An arginine on a helix of the cyanobacterial XisI protein marked this site, presenting both a charged tip and a long flank to a nanobody's CDR3. Around it lay a proline-bearing loop, an exposed patch of sheet and a cluster of acidic residues. All structures and binding effects described here were computed, and none was measured in a laboratory.

The target sequence was: MDRLDQQREAIHSVLQAHLQIAERNRDRTPIETFALTNAATDDYFLLATDYKAGQRVYGVLVHLRLHDGKIVVEQNNVEDFIEDLIDLGVPEDELVTGSEPGDRAPRQISV

The starting nanobody, of 112 residues, was: EVQLVESGGGLVQAGGSLRLSCVASGITLNNEGNAWYRQPPGNERDWVATIIVNVIRYADSVKGRFTVSRDNAKNTLYLQMNSLEPEDTATYYCWDIKHDIWGQGTLVTVSS

Structure prediction before any mutation:
Amino acid sequence: MDRLDQQREAIHSVLQAHLQIAERNRDRTPIETFALTNAATDDYFLLATDYKAGQRVYGVLVHLRLHDGKIVVEQNNVEDFIEDLIDLGVPEDELVTGSEPGDRAPRQISV
Amino acid sequence: EVQLVESGGGLVQAGGSLRLSCVASGITLNNEGNAWYRQPPGNERDWVATIIVNVIRYADSVKGRFTVSRDNAKNTLYLQMNSLEPEDTATYYCWDIKHDIWGQGTLVTVSS
């Protein structure tokens, strides 16, 4: 199994483990939790959702992206998520934090 | 040692306010969900509110009067209770969903 497939399998396994926590507690907490994955972009989300004042709202528990041989952690609000990936065999040097691009050129705006 | 400790309960007149705190030690309060429950005297525990990340839901009986918040830096969950009614009299418990850990509770008594 190549490294990219190993990364994807680890991510799916950890997502499923955390979804099972949410499913076990569905009747004690009415906020919905779900995973959203896009294989074409290698984006992986764990999301919370509910209604507030008649409008759907979302919270991002996790957002990971695979890029250039790395798992980019764009957002992580789940304490053990990264540790769980490492425990499944993901090397620490393949995990990088998404960062605010201090040198990213701003989008030009026509005034 | 892993524990959740509620505080801030007490006796208050109807229409008054109280702020409850739940401090976690030995674990980090988890963004996968924390909740407040209450147990009125002689009754079962009733759900009050849940917070997951920034998504918050309240029981209808407390909506508009109670506010949940979490301070991750202080490892503390809060419940602000306003416009208290005698029916809010209960022992209030905090719960960490992922770890399935409850506090010992703090008693709130609302007199008419």

Numbering runs sequentially along each chain and follows no antibody scheme. That arginine, target R28, met binder W95 and D100 in CDR3 and Y37 in the framework. The binder's CDR2 covered target I31 and the sheet around A48, D50 and L61, while CDR1 reached target N77, V78 and E79. Each variant was made from and compared with the template, meaning the best design up to that point. Edits always refer to binder residues.

For N30->Y + N31->W + R57->W, the predicted call was much weaker binding. In CDR1, N30 had only grazed target E79 and N31 had rested on N77, while R57 in CDR2 had formed a salt bridge with target D50. The variant yielded no reliable pose. The aromatic side chains may have crowded the interface, but no single edit could be blamed.

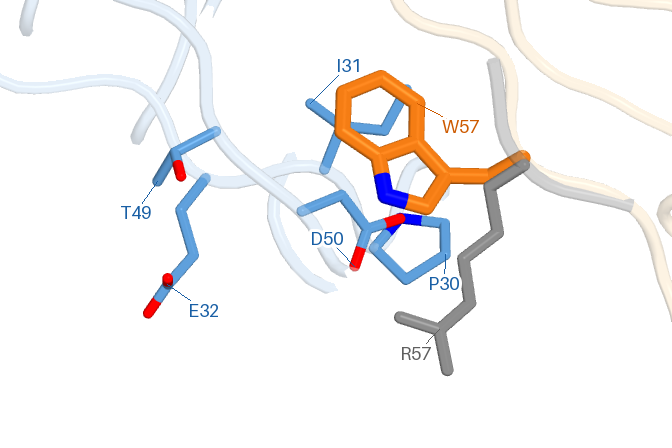
R57->W laid onto the template's pose near target P30, I31 and D50, with the old side chain gray, the new one orange and target residues blue. These views use one predicted model apiece and draw its polar contacts as dashes; the text counts only contacts that most of the models share.

As a result of T28->H + R57->S + W95->Y, predicted affinity increased. In CDR1, H28 kept threonine's hydrogen bond and packing with target E79. S57 traded the salt bridge to target D50 for a hydrogen bond, still lying against P30 and I31. Y95 hydrogen-bonded to target N25 and R28, where tryptophan had only packed. The credit could not be divided, and all three edits entered the template.

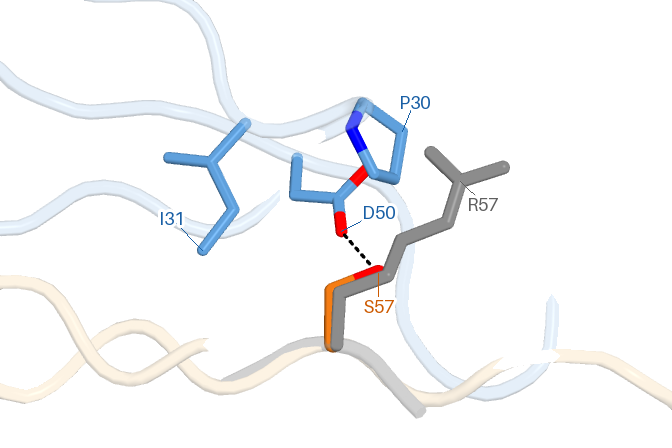
R57->S beside target P30, I31 and D50.

The S57->K form of the binder was predicted to grip the target less tightly. Lysine restored a salt bridge to target D50, but binder H28 lost its hydrogen bond to E79 and V53 left target G59. The longer side chain may have shifted the binder at a cost the charge pair could not repay.

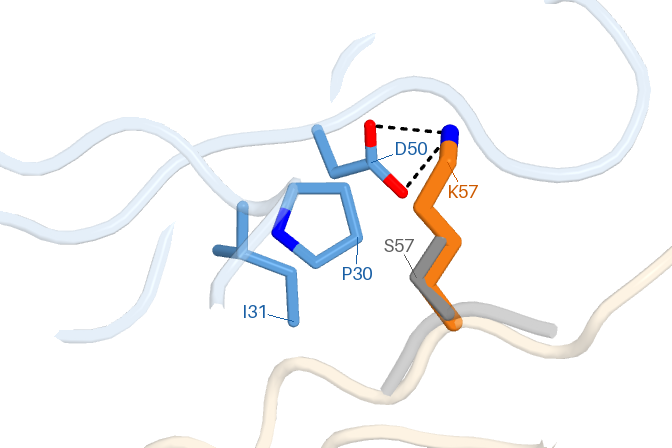
S57->K with target P30, I31 and D50.

With S57->P, the prediction was a large loss of binding. Proline still touched target P30, I31 and D50 but could not donate serine's hydrogen bond, and binder E32 lost its hold on target H18. Proline's constraint on the backbone may also have distorted CDR2.

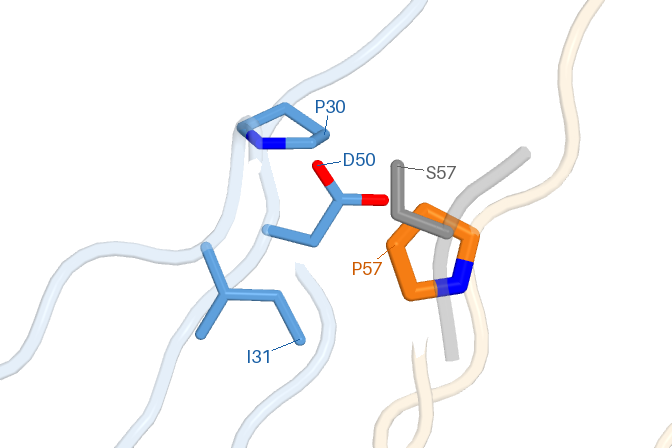
S57->P next to target P30, I31 and D50.

Following E32->L in CDR1, computed affinity decreased. Glutamate had hydrogen-bonded to target H18 and packed against H18 and V78, despite sitting near the like charge of D80. Leucine removed that repulsion and touched H18 and I21, but gave up the hydrogen bond and the V78 contact, which apparently mattered more.

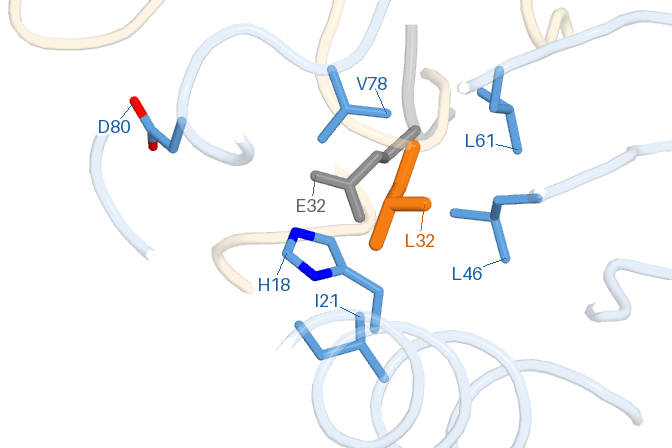
E32->L among target H18, I21, V78 and D80.

The H28->T form was expected to hold the target more weakly. Histidine had packed on and hydrogen-bonded to target E79, whereas the restored threonine hardly reached it in this template. This suggested that histidine had contributed to the earlier combined gain.

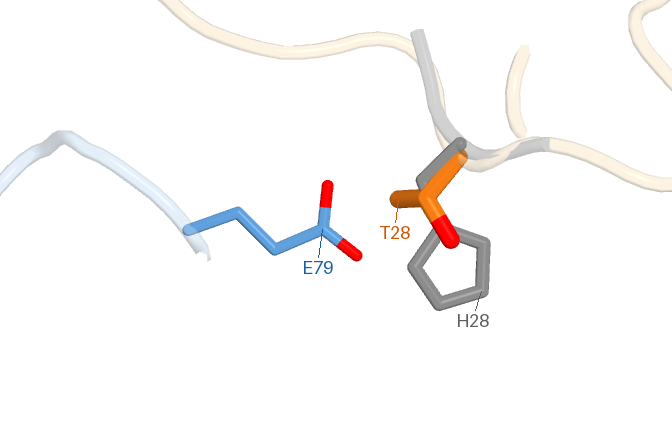
H28->T beside target E79.

The predicted call on H28->Y + S57->W + D100->S was sharply reduced binding. No trustworthy pose emerged. The edits replaced the partners of target E79 and D50 and removed the CDR3 carboxylate that paired with R28. Both variants carrying W57 had now lacked a pose, although each carried other edits too.

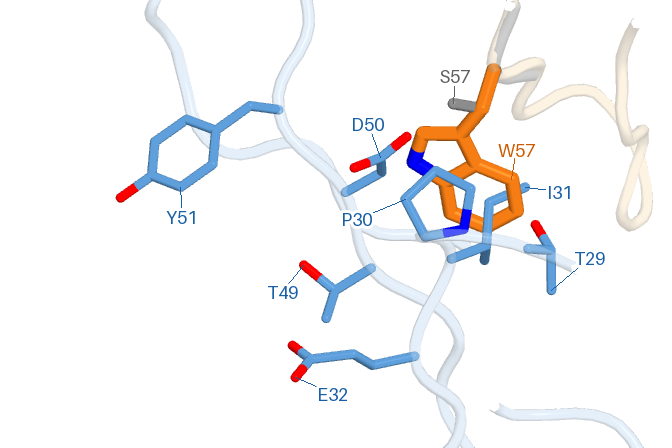
S57->W laid onto the template's pose near target P30, I31 and D50.

After I97->Q in CDR3, predicted affinity held about level. Glutamine packed on target N25 and kept the backbone hydrogen bond to R24, just as isoleucine had. That bond needs no particular side chain, which may explain why a polar residue was tolerated. The template kept isoleucine.

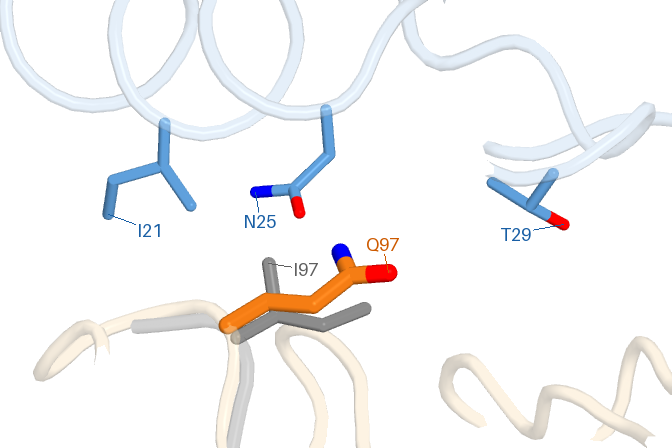
I97->Q near target I21, N25 and T29.

The E32->D form was modelled as gripping far less tightly. Aspartate, one carbon shorter, still touched target V78 but lost H18 and placed its charge near E79. Binder H28 and N31 also lost their hydrogen bonds to target E79 and the N77 backbone. Keeping the charge without the reach seemed to unsettle much of CDR1.

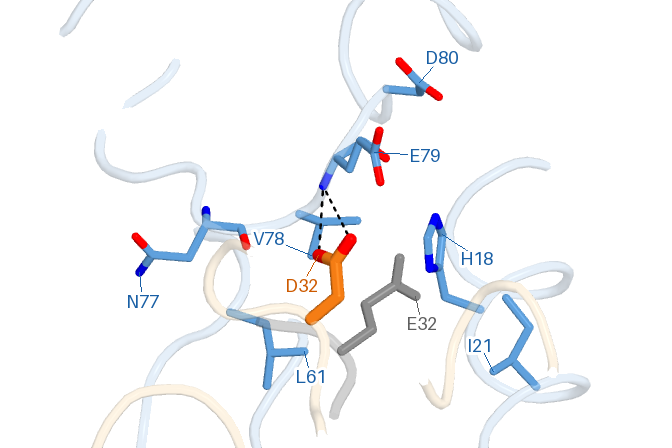
E32->D among target H18, V78, E79 and D80.

For E32->N + I52->W + D100->N, the prediction was much poorer binding. No pose could be assigned with confidence. I52 in CDR2 had fitted against target I31, A48 and L61, where tryptophan may have been too large. However, the variant also shortened the partner of target H18 and neutralized that of R28, so the cause stayed open.

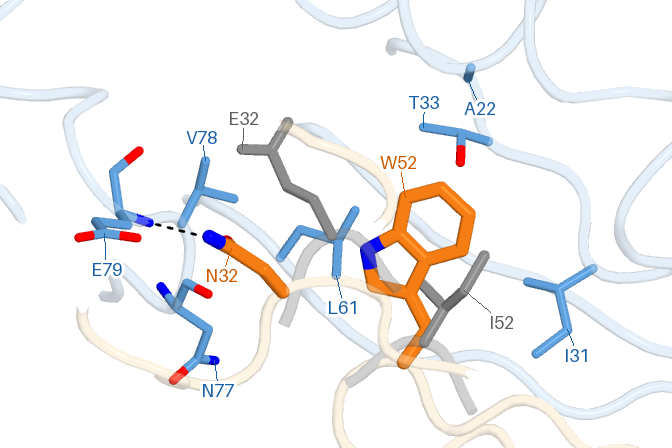
E32->N + I52->W with target I31, L61, V78 and E79.

With H28->F, computed affinity was essentially unchanged. Phenylalanine made no hydrogen bond to target E79 and only brushed it, so that bond appeared dispensable. Threonine had made similarly little contact yet fared worse, hinting that a ring helped in a way the contacts did not explain. Histidine stayed.

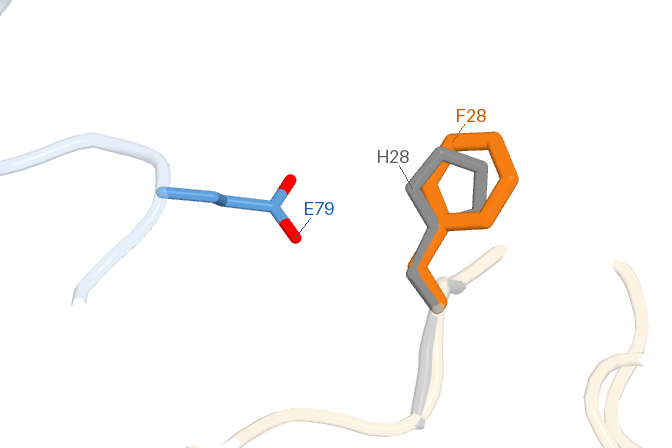
H28->F beside target E79.

The I97->L form was predicted to grip more tightly. Leucine kept the packing on target N25 and the backbone hydrogen bond to R24, and its backbone now bonded to N25 too. Binder T50 gained a hydrogen bond to target T29, while S57 slipped off P30. Leucine's shape may have seated CDR3 against the helix better than isoleucine or glutamine did. L97 joined the template.

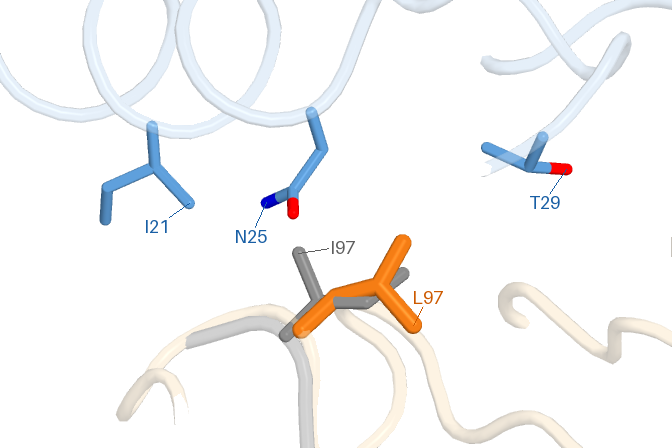
I97->L near target I21, N25 and T29.

The call on N31->L + V55->W + K98->Q was a steep drop in predicted binding. L31 lost asparagine's hydrogen bond to the target N77 backbone, and Q98 lost lysine's salt bridge to D80. In CDR2, W55 spread across the target sheet from A48 to G59 but left I31, which valine had touched. The broader contact did not rescue the variant, though the edits' separate effects were unknown.

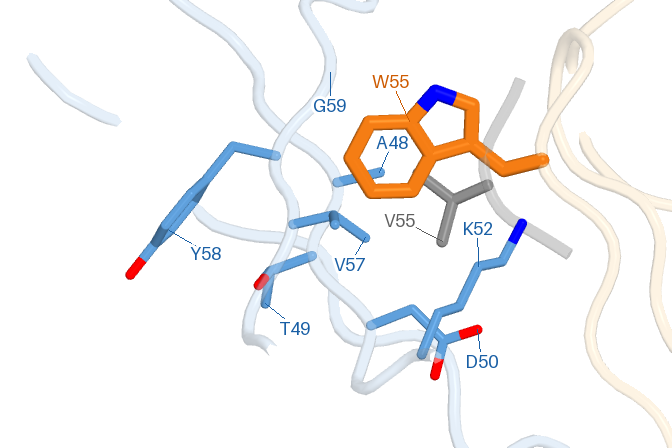
V55->W against target A48, D50, V57, Y58 and G59.

As a result of N31->S + E32->T + Y95->E, predicted affinity fell heavily. The shorter CDR1 side chains merely skimmed the target, forfeiting the hydrogen bonds to N77 and H18. E95 formed a salt bridge with target R28 in place of tyrosine's packing and hydrogen bonding. Again, a new charge pair accompanied an overall loss.

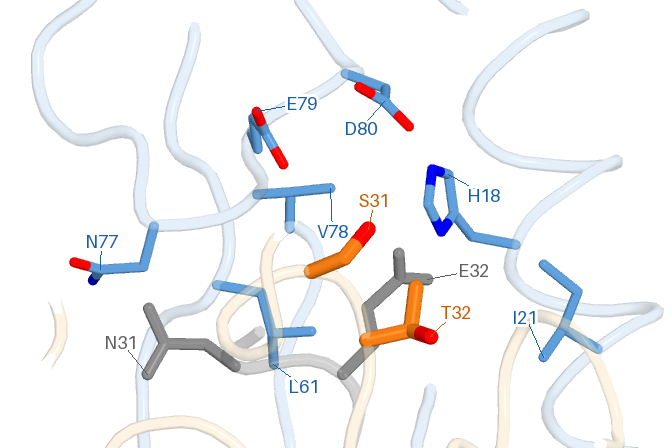
N31->S + E32->T near target H18, I21, N77 and E79.

The N34->M form was expected to bind more tightly. Neither asparagine nor methionine at this CDR1 position made steady contact with the target, so the contacts did not explain the gain. Methionine may have supported the binder's own loops. M34 was carried into the template.

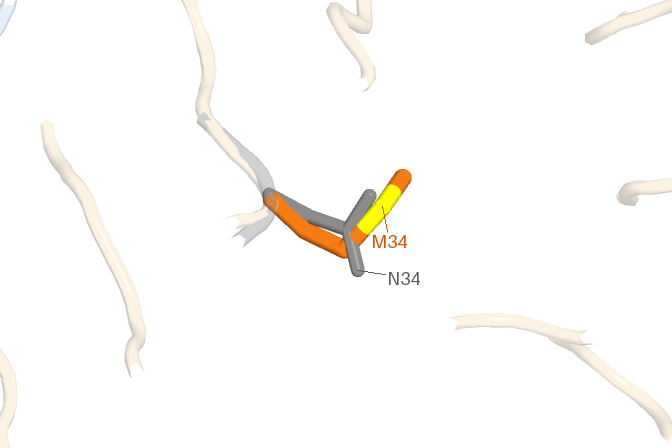
N34->M, with no target residue close enough to be drawn.

For Y95->W, the predicted call was no real change in binding. Tryptophan lost tyrosine's hydrogen bond to target R28 but still packed against it, and binder L97 shifted its packing from target T29 to R28. An aromatic face against the arginine seemed sufficient. The template retained tyrosine.

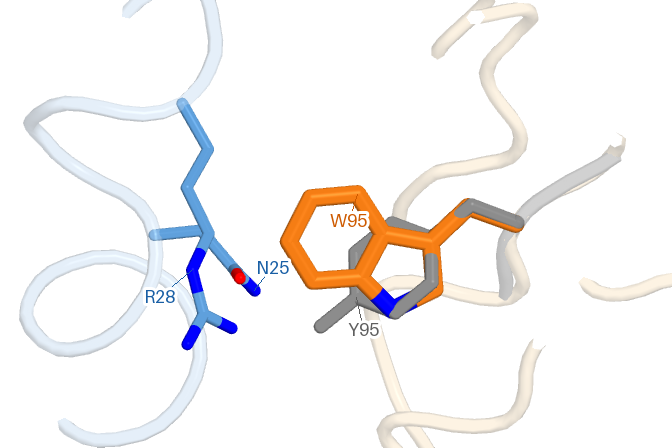
Y95->W beside target N25 and R28.

Following L97->I, computed affinity decreased sharply. Isoleucine lost the backbone hydrogen bonds to target R24 and N25 and packed on R28 in place of T29. In CDR1, H28 left target E79 and N31 lost its bond to the N77 backbone. The reversal supported leucine, and its larger size than the original gain suggested that the effect depended on the surrounding sequence.

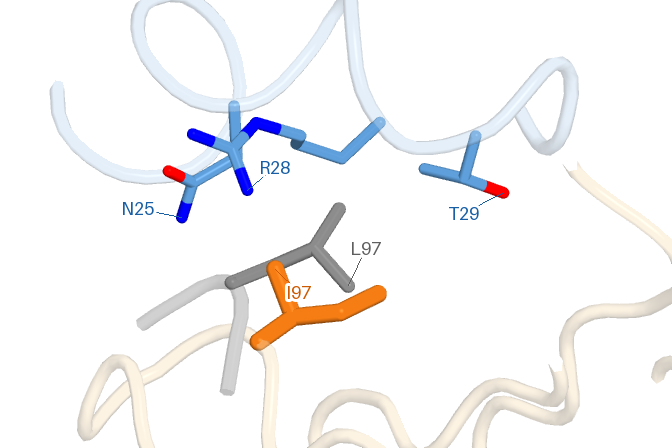
L97->I with target N25, R28 and T29.

The E32->D + T50->S + L97->F form was predicted to grip less tightly. D32 again lost target H18 and lay near the charge of E79. In CDR2, S50 kept the hydrogen bond to target T29 but no longer packed on it. F97 preserved leucine's contacts and added R28. Aspartate was the likeliest culprit given its earlier result alone, leaving the other two edits unresolved.

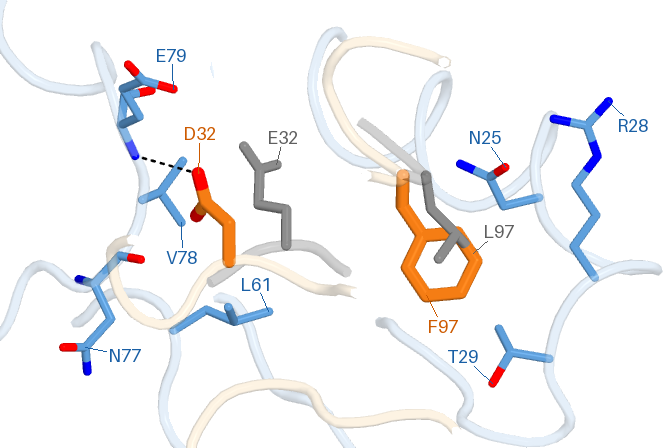
E32->D + L97->F with target N25, R28, T29, V78 and E79.

The best design overall carried T28->H + N34->M + R57->S + W95->Y + I97->L. It was predicted to bind far better than the starting nanobody, with a confidently modelled interface.

Its sequence was: EVQLVESGGGLVQAGGSLRLSCVASGIHLNNEGMAWYRQPPGNERDWVATIIVNVISYADSVKGRFTVSRDNAKNTLYLQMNSLEPEDTATYYCYDLKHDIWGQGTLVTVSS

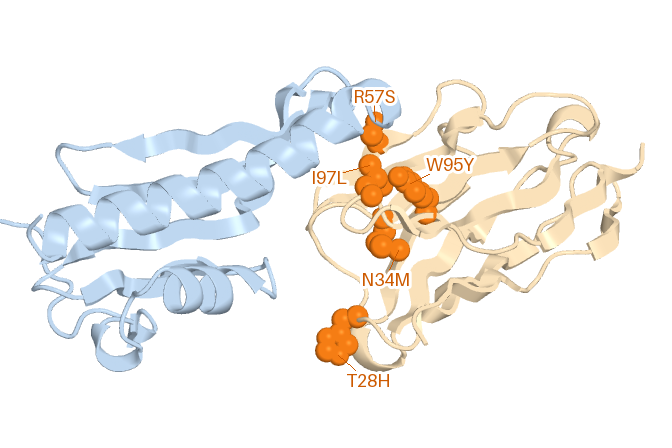
The final complex, with the target pale blue, the binder pale orange and side chains that differ from the start shown as orange spheres.

Against the target helix, the predictions favored an aromatic residue, tyrosine or tryptophan, at binder position 95 to cover R28, and leucine at 97 with its backbone bonded to R24 and N25. Near the acidic cluster they favored glutamate at 32, long enough to reach target H18, and histidine or phenylalanine at 28. A small hydrogen-bonding serine suited position 57 opposite target D50, and methionine helped at 34 without steady target contact.

The modelled interface also rested on binder D100 and K98 pairing with target R28 and D80, N31 bonding to the N77 backbone, and compact T50, I52 and V55 around target I31. These were changed only in combinations, so their individual importance remained uncertain. Binder Y37, W47 and V53 made contacts too but were never varied.

The predictions argued against aspartate or leucine at binder position 32, lysine or proline at 57, threonine at 28 and isoleucine at 97. Tryptophan in CDR2 appeared only in much weaker variants, always alongside other edits. Overall, the predictions favored side chains of the right length and shape over added bulk or extra salt bridges.